Engineering an antibody Fv against a Pseudoalteromonas acetyltransferase

The starting design was an antibody Fv set against helices, strands and loops of a GNAT family N-acetyltransferase from Pseudoalteromonas. All structures and binding changes described here were computed from modelled interfaces, and none was measured.

Target: MNITVRRAKLDELEWVNKQYERIGFRPSQSNREVIAIALLDGKKVVLGRLQRIDSSNAELGGMYVNEHFRGRKLAESIVRFLLKHTKQYEHLYCLPFSHLADFYQRFGFHLTTNQQIPKAIIEKHQWCNKTYEHETYLFELHLPT

Starting design: VH: QVQLVQSGAEVKKPGSSVKVSCKASGGSFSNYVLSWVRQAPGQGLEWMGSILPGILYTNYAQKFQGRVTITADESTSTAYMELSSLRSEDTAVYYCARIFSDDSDHWGQGTLVTVSS VL: DIQMTQSPSSVSASVGDRVTITCRASQGIYEFLNWYQQKPGKAPKLLIYAASKLKSGVPSRFSGSGSGTDFTLTISSLQPEDFATYYCQQAAYGVTFGQGTKVEIK

Folding the sequences together gives this model.
Amino acid sequence: MNITVRRAKLDELEWVNKQYERIGFRPSQSNREVIAIALLDGKKVVLGRLQRIDSSNAELGGMYVNEHFRGRKLAESIVRFLLKHTKQYEHLYCLPFSHLADFYQRFGFHLTTNQQIPKAIIEKHQWCNKTYEHETYLFELHLPT
Amino acid sequence: QVQLVQSGAEVKKPGSSVKVSCKASGGSFSNYVLSWVRQAPGQGLEWMGSILPGILYTNYAQKFQGRVTITADESTSTAYMELSSLRSEDTAVYYCARIFSDDSDHWGQGTLVTVSS
Amino acid sequence: DIQMTQSPSSVSASVGDRVTITCRASQGIYEFLNWYQQKPGKAPKLLIYAASKLKSGVPSRFSGSGSGTDFTLTISSLQPEDFATYYCQQAAYGVTFGQGTKVEIK
């Protein structure tokens, strides 16, 4: 089995947003995001994205795993790829469902202690907890500068 | 099967530095956080800091900020913890560990560092 | 940094006794609390993760409970191999250990 991870191509954005719509996630926009696709033997099986919030802050999220390929290794490959695109940021946020918290903690994500959390992140966290059945945590990773 | 193998015991003089290694095998090194924890004789466990090797993200306990440096070498799957300006109270067993909030943990065998004049 | 406070510091107990150890976090940590057992000269071993979930292979006499700030480890019927030091550890805001609870033979 051959696993590859790459940025989504511009012409793949419509397909990406169809996957996000199926799972109730907000659509991606190419101009503020790094969208990663994991391929298993050439087939698109996992998505993730890094969304710029401002010059110092980004959100890692949009994790979609095809149900037929339930692999922690594939999701790990997406996170590793996205983390390599975080050089310009000081803080990385993610908003995992409670049952996925352990996966993100393995990368060093933890509950936020930042006193200046971006308003967009606070509002998204509140929205997630109102919208989804599962509790959502507000995690951060303080990035090296 | 993940294994964490540490470098051997060391005897150091006050004011010097020590650098302990931790070699990982049997699992992903770069993608998961690795922690350093010490234990002075007859004392409890004390977290010193952590590293995410793939992007060299480090987080240090406030007590050790400025004295501890944690690094990693992906090519050898080895992490390092360096503690400077050693004092007698730094005499301890130093562990590297993968500390997760799930059904797994992996601890190195420990490295005794003795600081004496 | 978050503070983790264990009680008691030590327990003197006999085989067959019920032992209860408590751990309090200085702020809410949800269920992100682990319990470890450590014997002299050895690395710690995980017993309980996520406050109440038993690690594979750990005897059912061990149980954990709590969420938020207050957590409990219980050994329902102490065995000779359970004489050790026990640590709680929060995983919500990085890693912080409690100071330990030594369980000794009475």

Residues are numbered sequentially along each chain. VH lay across the target helices bearing Arg80 and Arg106, while VL covered target Gln105, Leu111 and Tyr137. Backbone hydrogen bonds joined VH Val33 to target Arg106 and VL Ala92 to target Leu111. Each trial modified the best design so far, called the template.

The first trial put arginine in place of VL Ala91, whose backbone hydrogen-bonded to target Gln105. Engineered into the template, the mutation loosened predicted binding. Arginine added a salt bridge to target Asp102 and a hydrogen bond to Gln105, but VH Ser101 and Ser104 lost their hydrogen bonds to the target. Disturbing the neighbouring loop may have outweighed the gain.

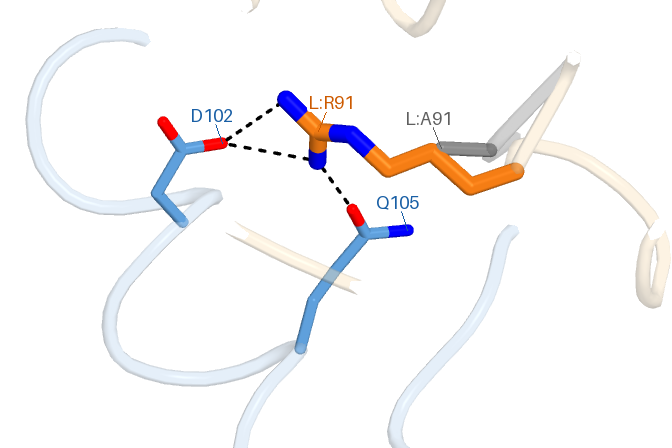
Arginine in place of VL Ala91 beside target Asp102 and Gln105, with the old side chain gray, the new one orange and target residues blue. Dashes in these pictures mark polar contacts in a single prediction; the discussion ignores those that don't recur across predictions.

The second trial combined phenylalanine in place of VH Tyr57 with aspartate, glutamine and serine in place of VL Glu31, Phe32 and Gly94. Tyr57 had rested on target Leu141 through Pro144, Glu31 and Phe32 had met Tyr137, and Gly94 had grazed His110. Predicted binding afterwards was much weaker. No reliable pose emerged, so no single mutation could be blamed.

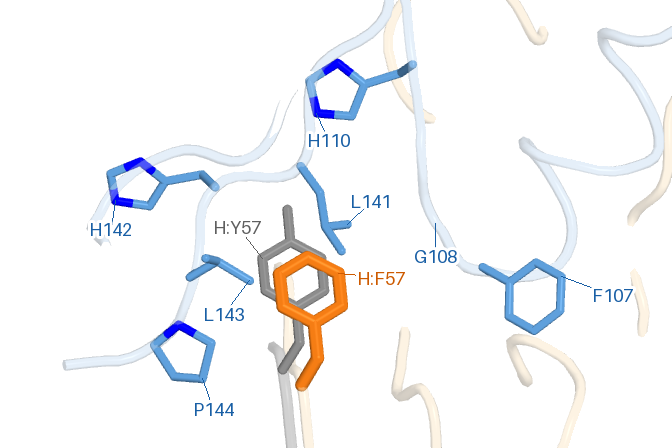
Phenylalanine in place of VH Tyr57, with target Phe107 and Leu141 through Pro144.

The third trial put phenylalanine in place of VH Ile55, which touched target Leu83. The Fv was now predicted to bind more readily, and it became the template. The ring covered Leu83 and reached Arg80 and Lys84, whose long aliphatic stems can accommodate a nonpolar partner. VH Tyr57 also gained a hydrogen bond to target Thr86, so the benefit may have been partly indirect.

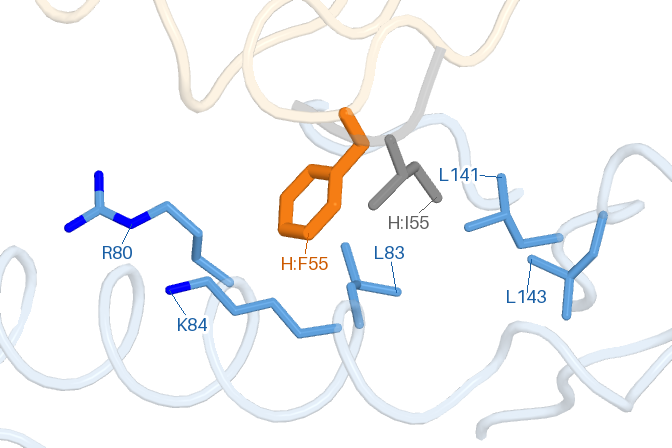
Phenylalanine in place of VH Ile55, with target Arg80, Leu83 and Lys84.

The fourth trial placed proline and tryptophan at VH Tyr32 and Leu52, and histidine and valine at VL Tyr30 and Phe32. The VH pair had touched target Glu76, Arg106 and Phe107, and the VL rings had flanked Tyr137. The net prediction was far poorer binding, with no dependable pose. Reshaping contacts on both chains probably spoiled the fit.

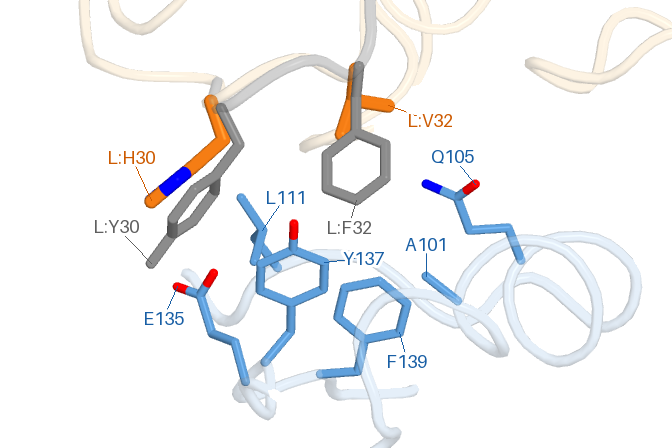
Histidine and valine in place of VL Tyr30 and Phe32, overlaid on the template's pose near target Gln105, Leu111 and Tyr137.

The fifth trial put glutamine in place of VL Lys55, which had no lasting contact with the target. The mutation loosened modelled binding. Glutamine made no steady contact either, and although VH Ser104 lost its hydrogen bond to target Arg106, the contacts offered no direct explanation.

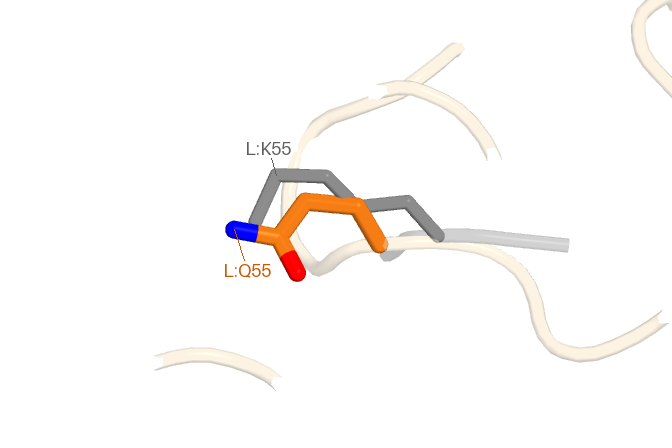
Glutamine in place of VL Lys55, with no target residue near enough to draw.

The sixth trial put glycine in place of VH Phe55, which lay against target Arg80, Leu83 and Lys84. Predicted binding afterwards was about the same, and the template kept phenylalanine. The ring's contacts vanished, but VH Ser30 gained a backbone hydrogen bond to Arg80, and VH Tyr32 and Val33 added packing. These adjustments may have compensated.

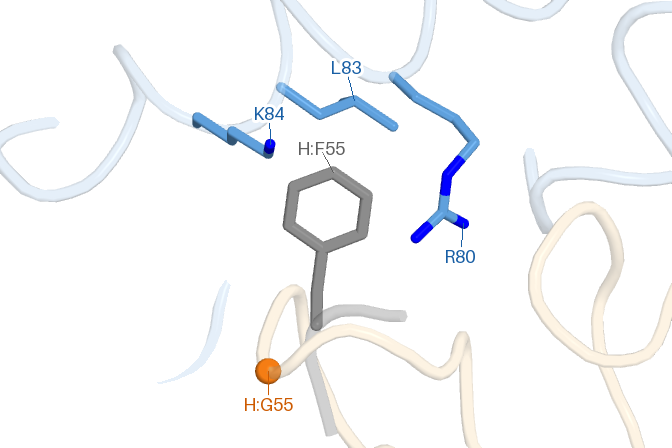
Glycine in place of VH Phe55, with target Arg80, Leu83 and Lys84.

The seventh trial put lysine in place of VH Tyr32, which hydrogen-bonded to target Glu76 and leaned on Arg106. The Fv was expected to bind far less readily. Lysine only brushed Arg106 and formed no salt bridge with Glu76. Trading a ring for a positive charge beside an arginine was the likely cost.

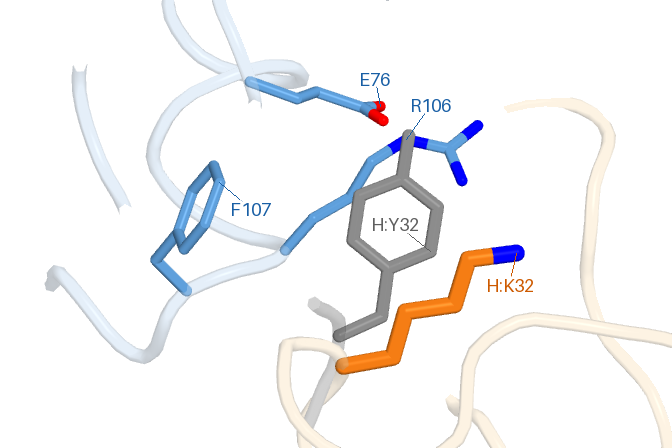
Lysine in place of VH Tyr32, with target Glu76, Arg106 and Phe107.

The eighth trial placed tyrosine and serine at VH Leu52 and Asp102, and valine and aspartate at VL Ala92 and Gly94. The old residues had, respectively, touched target Phe107, formed a salt bridge with Arg106, bonded to Leu111 and skimmed His110. The computed result was much poorer binding. Without a credible pose, crowding and the lost charge pairing remained only possible causes.

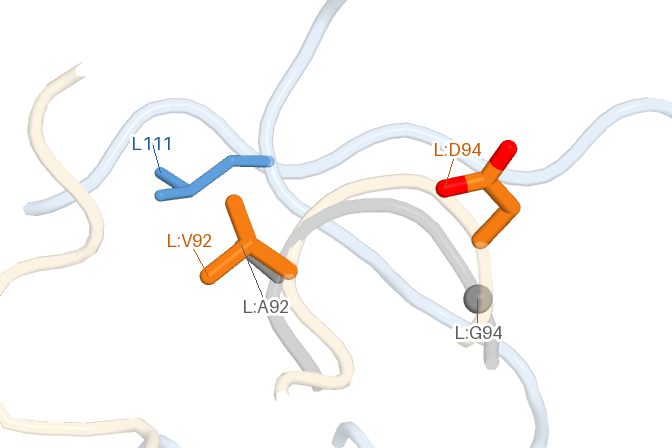
Valine and aspartate in place of VL Ala92 and Gly94, with target Leu111.

The ninth trial put glutamate in place of VH Phe100, which packed against target Arg106. This mutation greatly loosened predicted binding. Despite its opposite charge, glutamate scarcely reached Arg106, and VH Ser104 lost its hydrogen bond to that arginine. The position apparently suited a nonpolar side chain better.

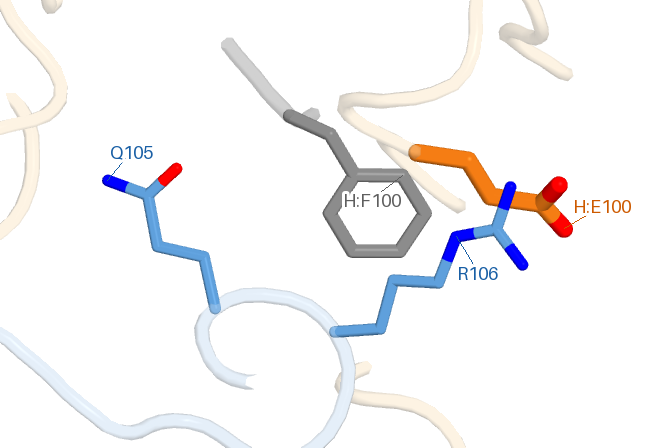
Glutamate in place of VH Phe100, with target Gln105 and Arg106.

The tenth trial placed aspartate, isoleucine and methionine at VH Asn31, Tyr57 and Phe100, and arginine at VL Ala91. The old residues had contacted target Arg80, Thr86 and Pro144, Arg106, and Gln105, respectively. Predicted binding afterwards was stronger, and all four mutations entered the template. Asp31 formed a salt bridge with Arg80, Ile57 lay on Leu141, Leu143 and Pro144, Met100 lightly touched Gln105 and Arg106, and Arg91 paired with target Asp102. Arg91 had been unfavorable alone, so either its new neighbours accommodated it or their gains covered its cost.

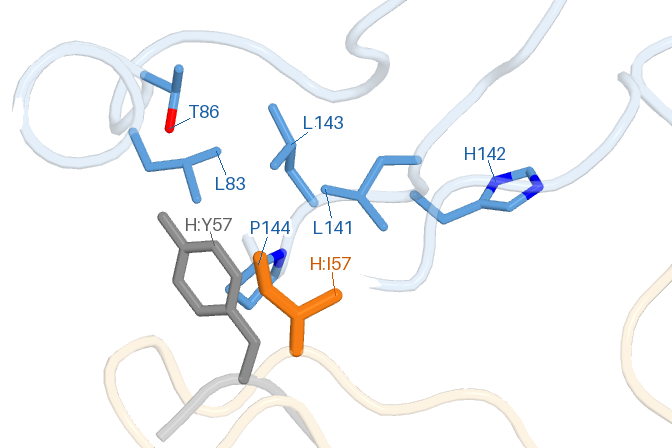
Isoleucine in place of VH Tyr57, with target Leu83, Thr86 and Leu141 through Pro144.

The eleventh trial again put glycine in place of VH Phe55, still resting on target Arg80, Leu83 and Lys84. The Fv was predicted to bind less readily. Glycine merely grazed Pro144, and VH Asp31 sat close to the like-charged target Glu76. The compensating contacts of the sixth trial did not appear, suggesting that the ring's value depended on its neighbours.

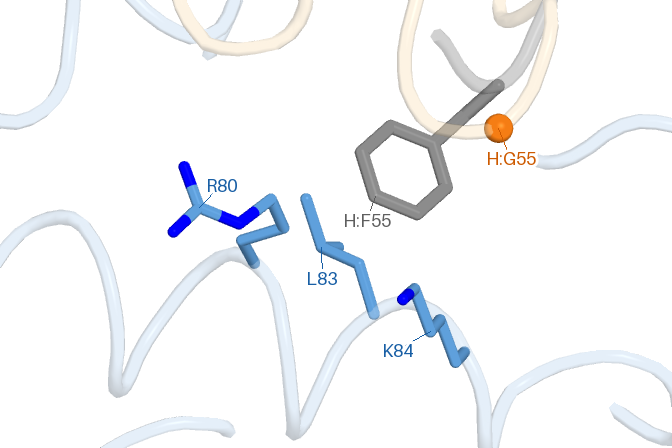
Glycine in place of VH Phe55, with target Arg80, Leu83 and Lys84.

The twelfth trial put glycine in place of VL Ala92, which touched target Leu111 and bonded to its backbone. The prediction was improved binding, and Gly92 joined the template. The backbone bond survived, while the packing and the hydrogen bond from VL Glu31 to target Tyr137 disappeared. Those losses did not explain a gain, though glycine's flexibility may have eased the backbone pairing.

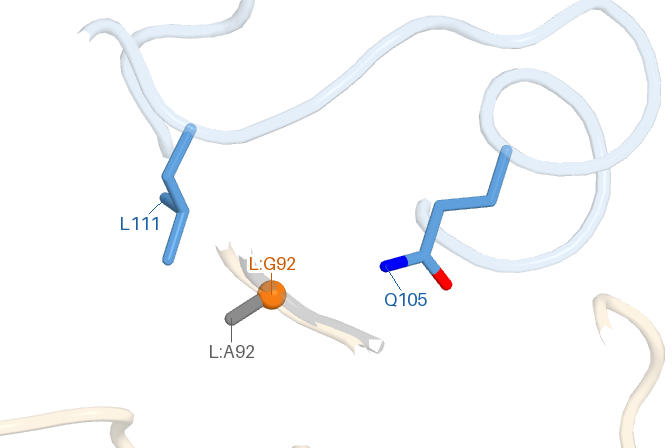
Glycine in place of VL Ala92, with target Gln105 and Leu111.

The thirteenth trial placed phenylalanine and isoleucine at VH Tyr32 and Leu52, and alanine and proline at VL Gly92 and Tyr93. The VH pair had touched target Arg106 and Phe107, and the VL pair Leu111, with Tyr93 also reaching Thr113. Together the mutations loosened modelled binding sharply. Pro93 traded Leu111 for His110, and VH Val33 lost its packing on Arg106 and Gly108. Proline may have constrained its loop, but its effect was not isolated.

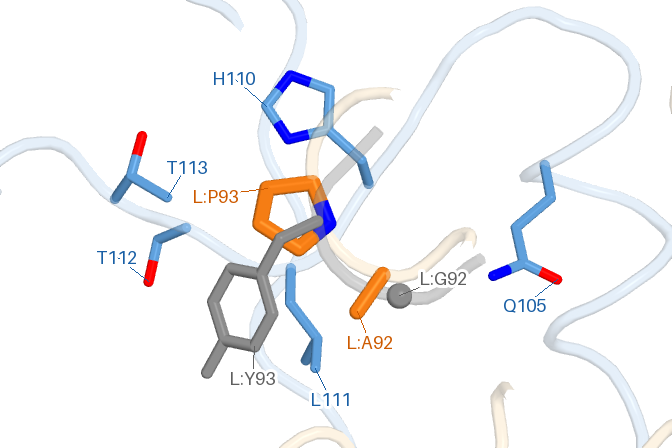
Alanine and proline in place of VL Gly92 and Tyr93, with target Gln105 and His110 through Thr113.

The fourteenth trial put aspartate in place of VH Val33, which bonded to the backbone of target Arg106 and packed against Arg106 and Gly108. Computed binding afterwards was weaker. The backbone bond held, but packing on Arg106 was lost, as was the salt bridge from VL Arg91 to target Asp102. Partly burying an unpaired charge was probably costly.

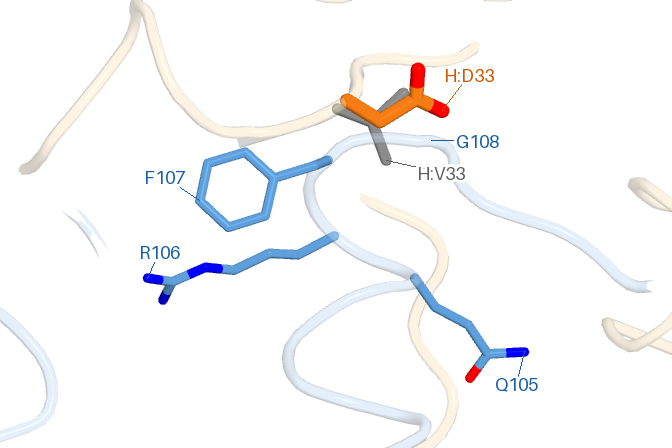
Aspartate in place of VH Val33, with target Gln105 through Gly108.

The fifteenth trial placed histidine, glutamate and asparagine at VH Tyr32, Phe55 and Leu56, and glutamate at VL Gly92. The old residues had met target Arg106, the Leu83 patch, Pro144 (faintly) and Leu111, respectively. The Fv was predicted to bind much less readily. It adopted another pose, with His32 on target Arg22 and Glu92 paired with Arg26, suggesting that the more polar surface no longer matched the original site.

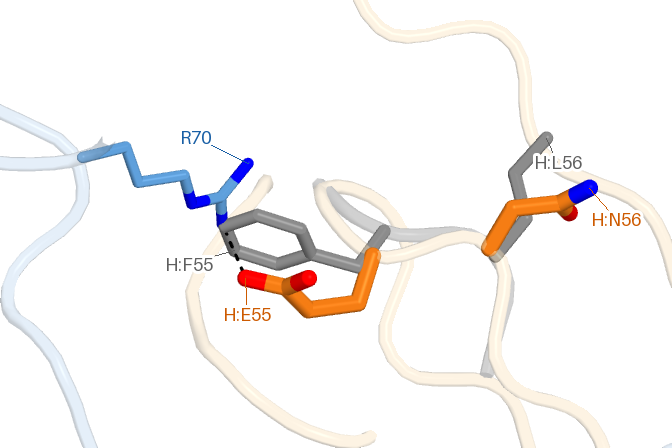
Glutamate and asparagine in place of VH Phe55 and Leu56 near target Arg70, with the template overlaid on the variant's pose.

The sixteenth trial placed alanine, tyrosine and glutamate at VH Leu56, Ile57 and Asp102, and phenylalanine at VL Tyr93. Leu56 had grazed target Pro144, Ile57 had touched Leu141 and Pro144, VH Asp102 had adjoined target Asp102, and Tyr93 had covered Leu111 and Thr113. The overall prediction was far poorer binding. Tyr57 regained its hydrogen bond to Thr86, Ala56 lost contact, and Glu102 and Phe93 kept their predecessors' contacts. Such modest changes did not account for so large a loss.

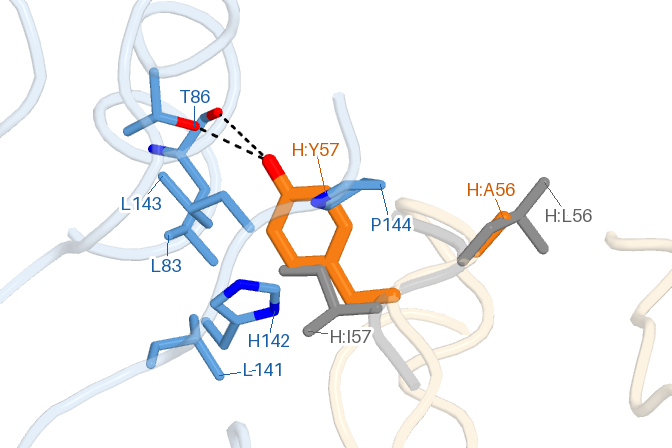
Alanine and tyrosine in place of VH Leu56 and Ile57, with target Leu83, Thr86 and Leu141 through Pro144.

The best design was that of the twelfth trial, carrying VH Asp31, Phe55, Ile57 and Met100 with VL Arg91 and Gly92. Its interface was modelled with confidence, and its predicted binding far exceeded that of the starting design.

Final design: VH: QVQLVQSGAEVKKPGSSVKVSCKASGGSFSDYVLSWVRQAPGQGLEWMGSILPGFLITNYAQKFQGRVTITADESTSTAYMELSSLRSEDTAVYYCARIMSDDSDHWGQGTLVTVSS VL: DIQMTQSPSSVSASVGDRVTITCRASQGIYEFLNWYQQKPGKAPKLLIYAASKLKSGVPSRFSGSGSGTDFTLTISSLQPEDFATYYCQQRGYGVTFGQGTKVEIK

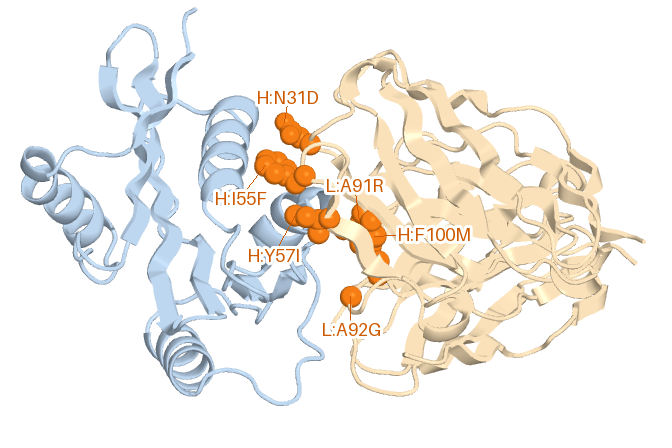
The final complex, with the target pale blue, the Fv pale orange and side chains that differ from the start as orange spheres.

For this target, the predictions favored backbone pairing with Arg106 and Leu111, supplied by a nonpolar valine at VH 33 and a glycine at VL 92. Around these, they favored a ring at VH 32 against Arg106, an uncharged side chain at VH 100, and, in the final setting, phenylalanine at VH 55 over Leu83. The best design also kept aliphatic residues at VH 52 and 57 against target Phe107 and Leu141, and aromatics at VL 30, 32 and 93 around target Leu111 and Tyr137, although these were never varied singly. Aspartate at VH 31 facing target Arg80 and arginine at VL 91 facing target Asp102 were supported only as part of a combination. The changes to avoid, by these predictions, were lysine at VH 32, acidic residues at VH 33 or 100 despite the nearby arginine, and glutamine at VL 55.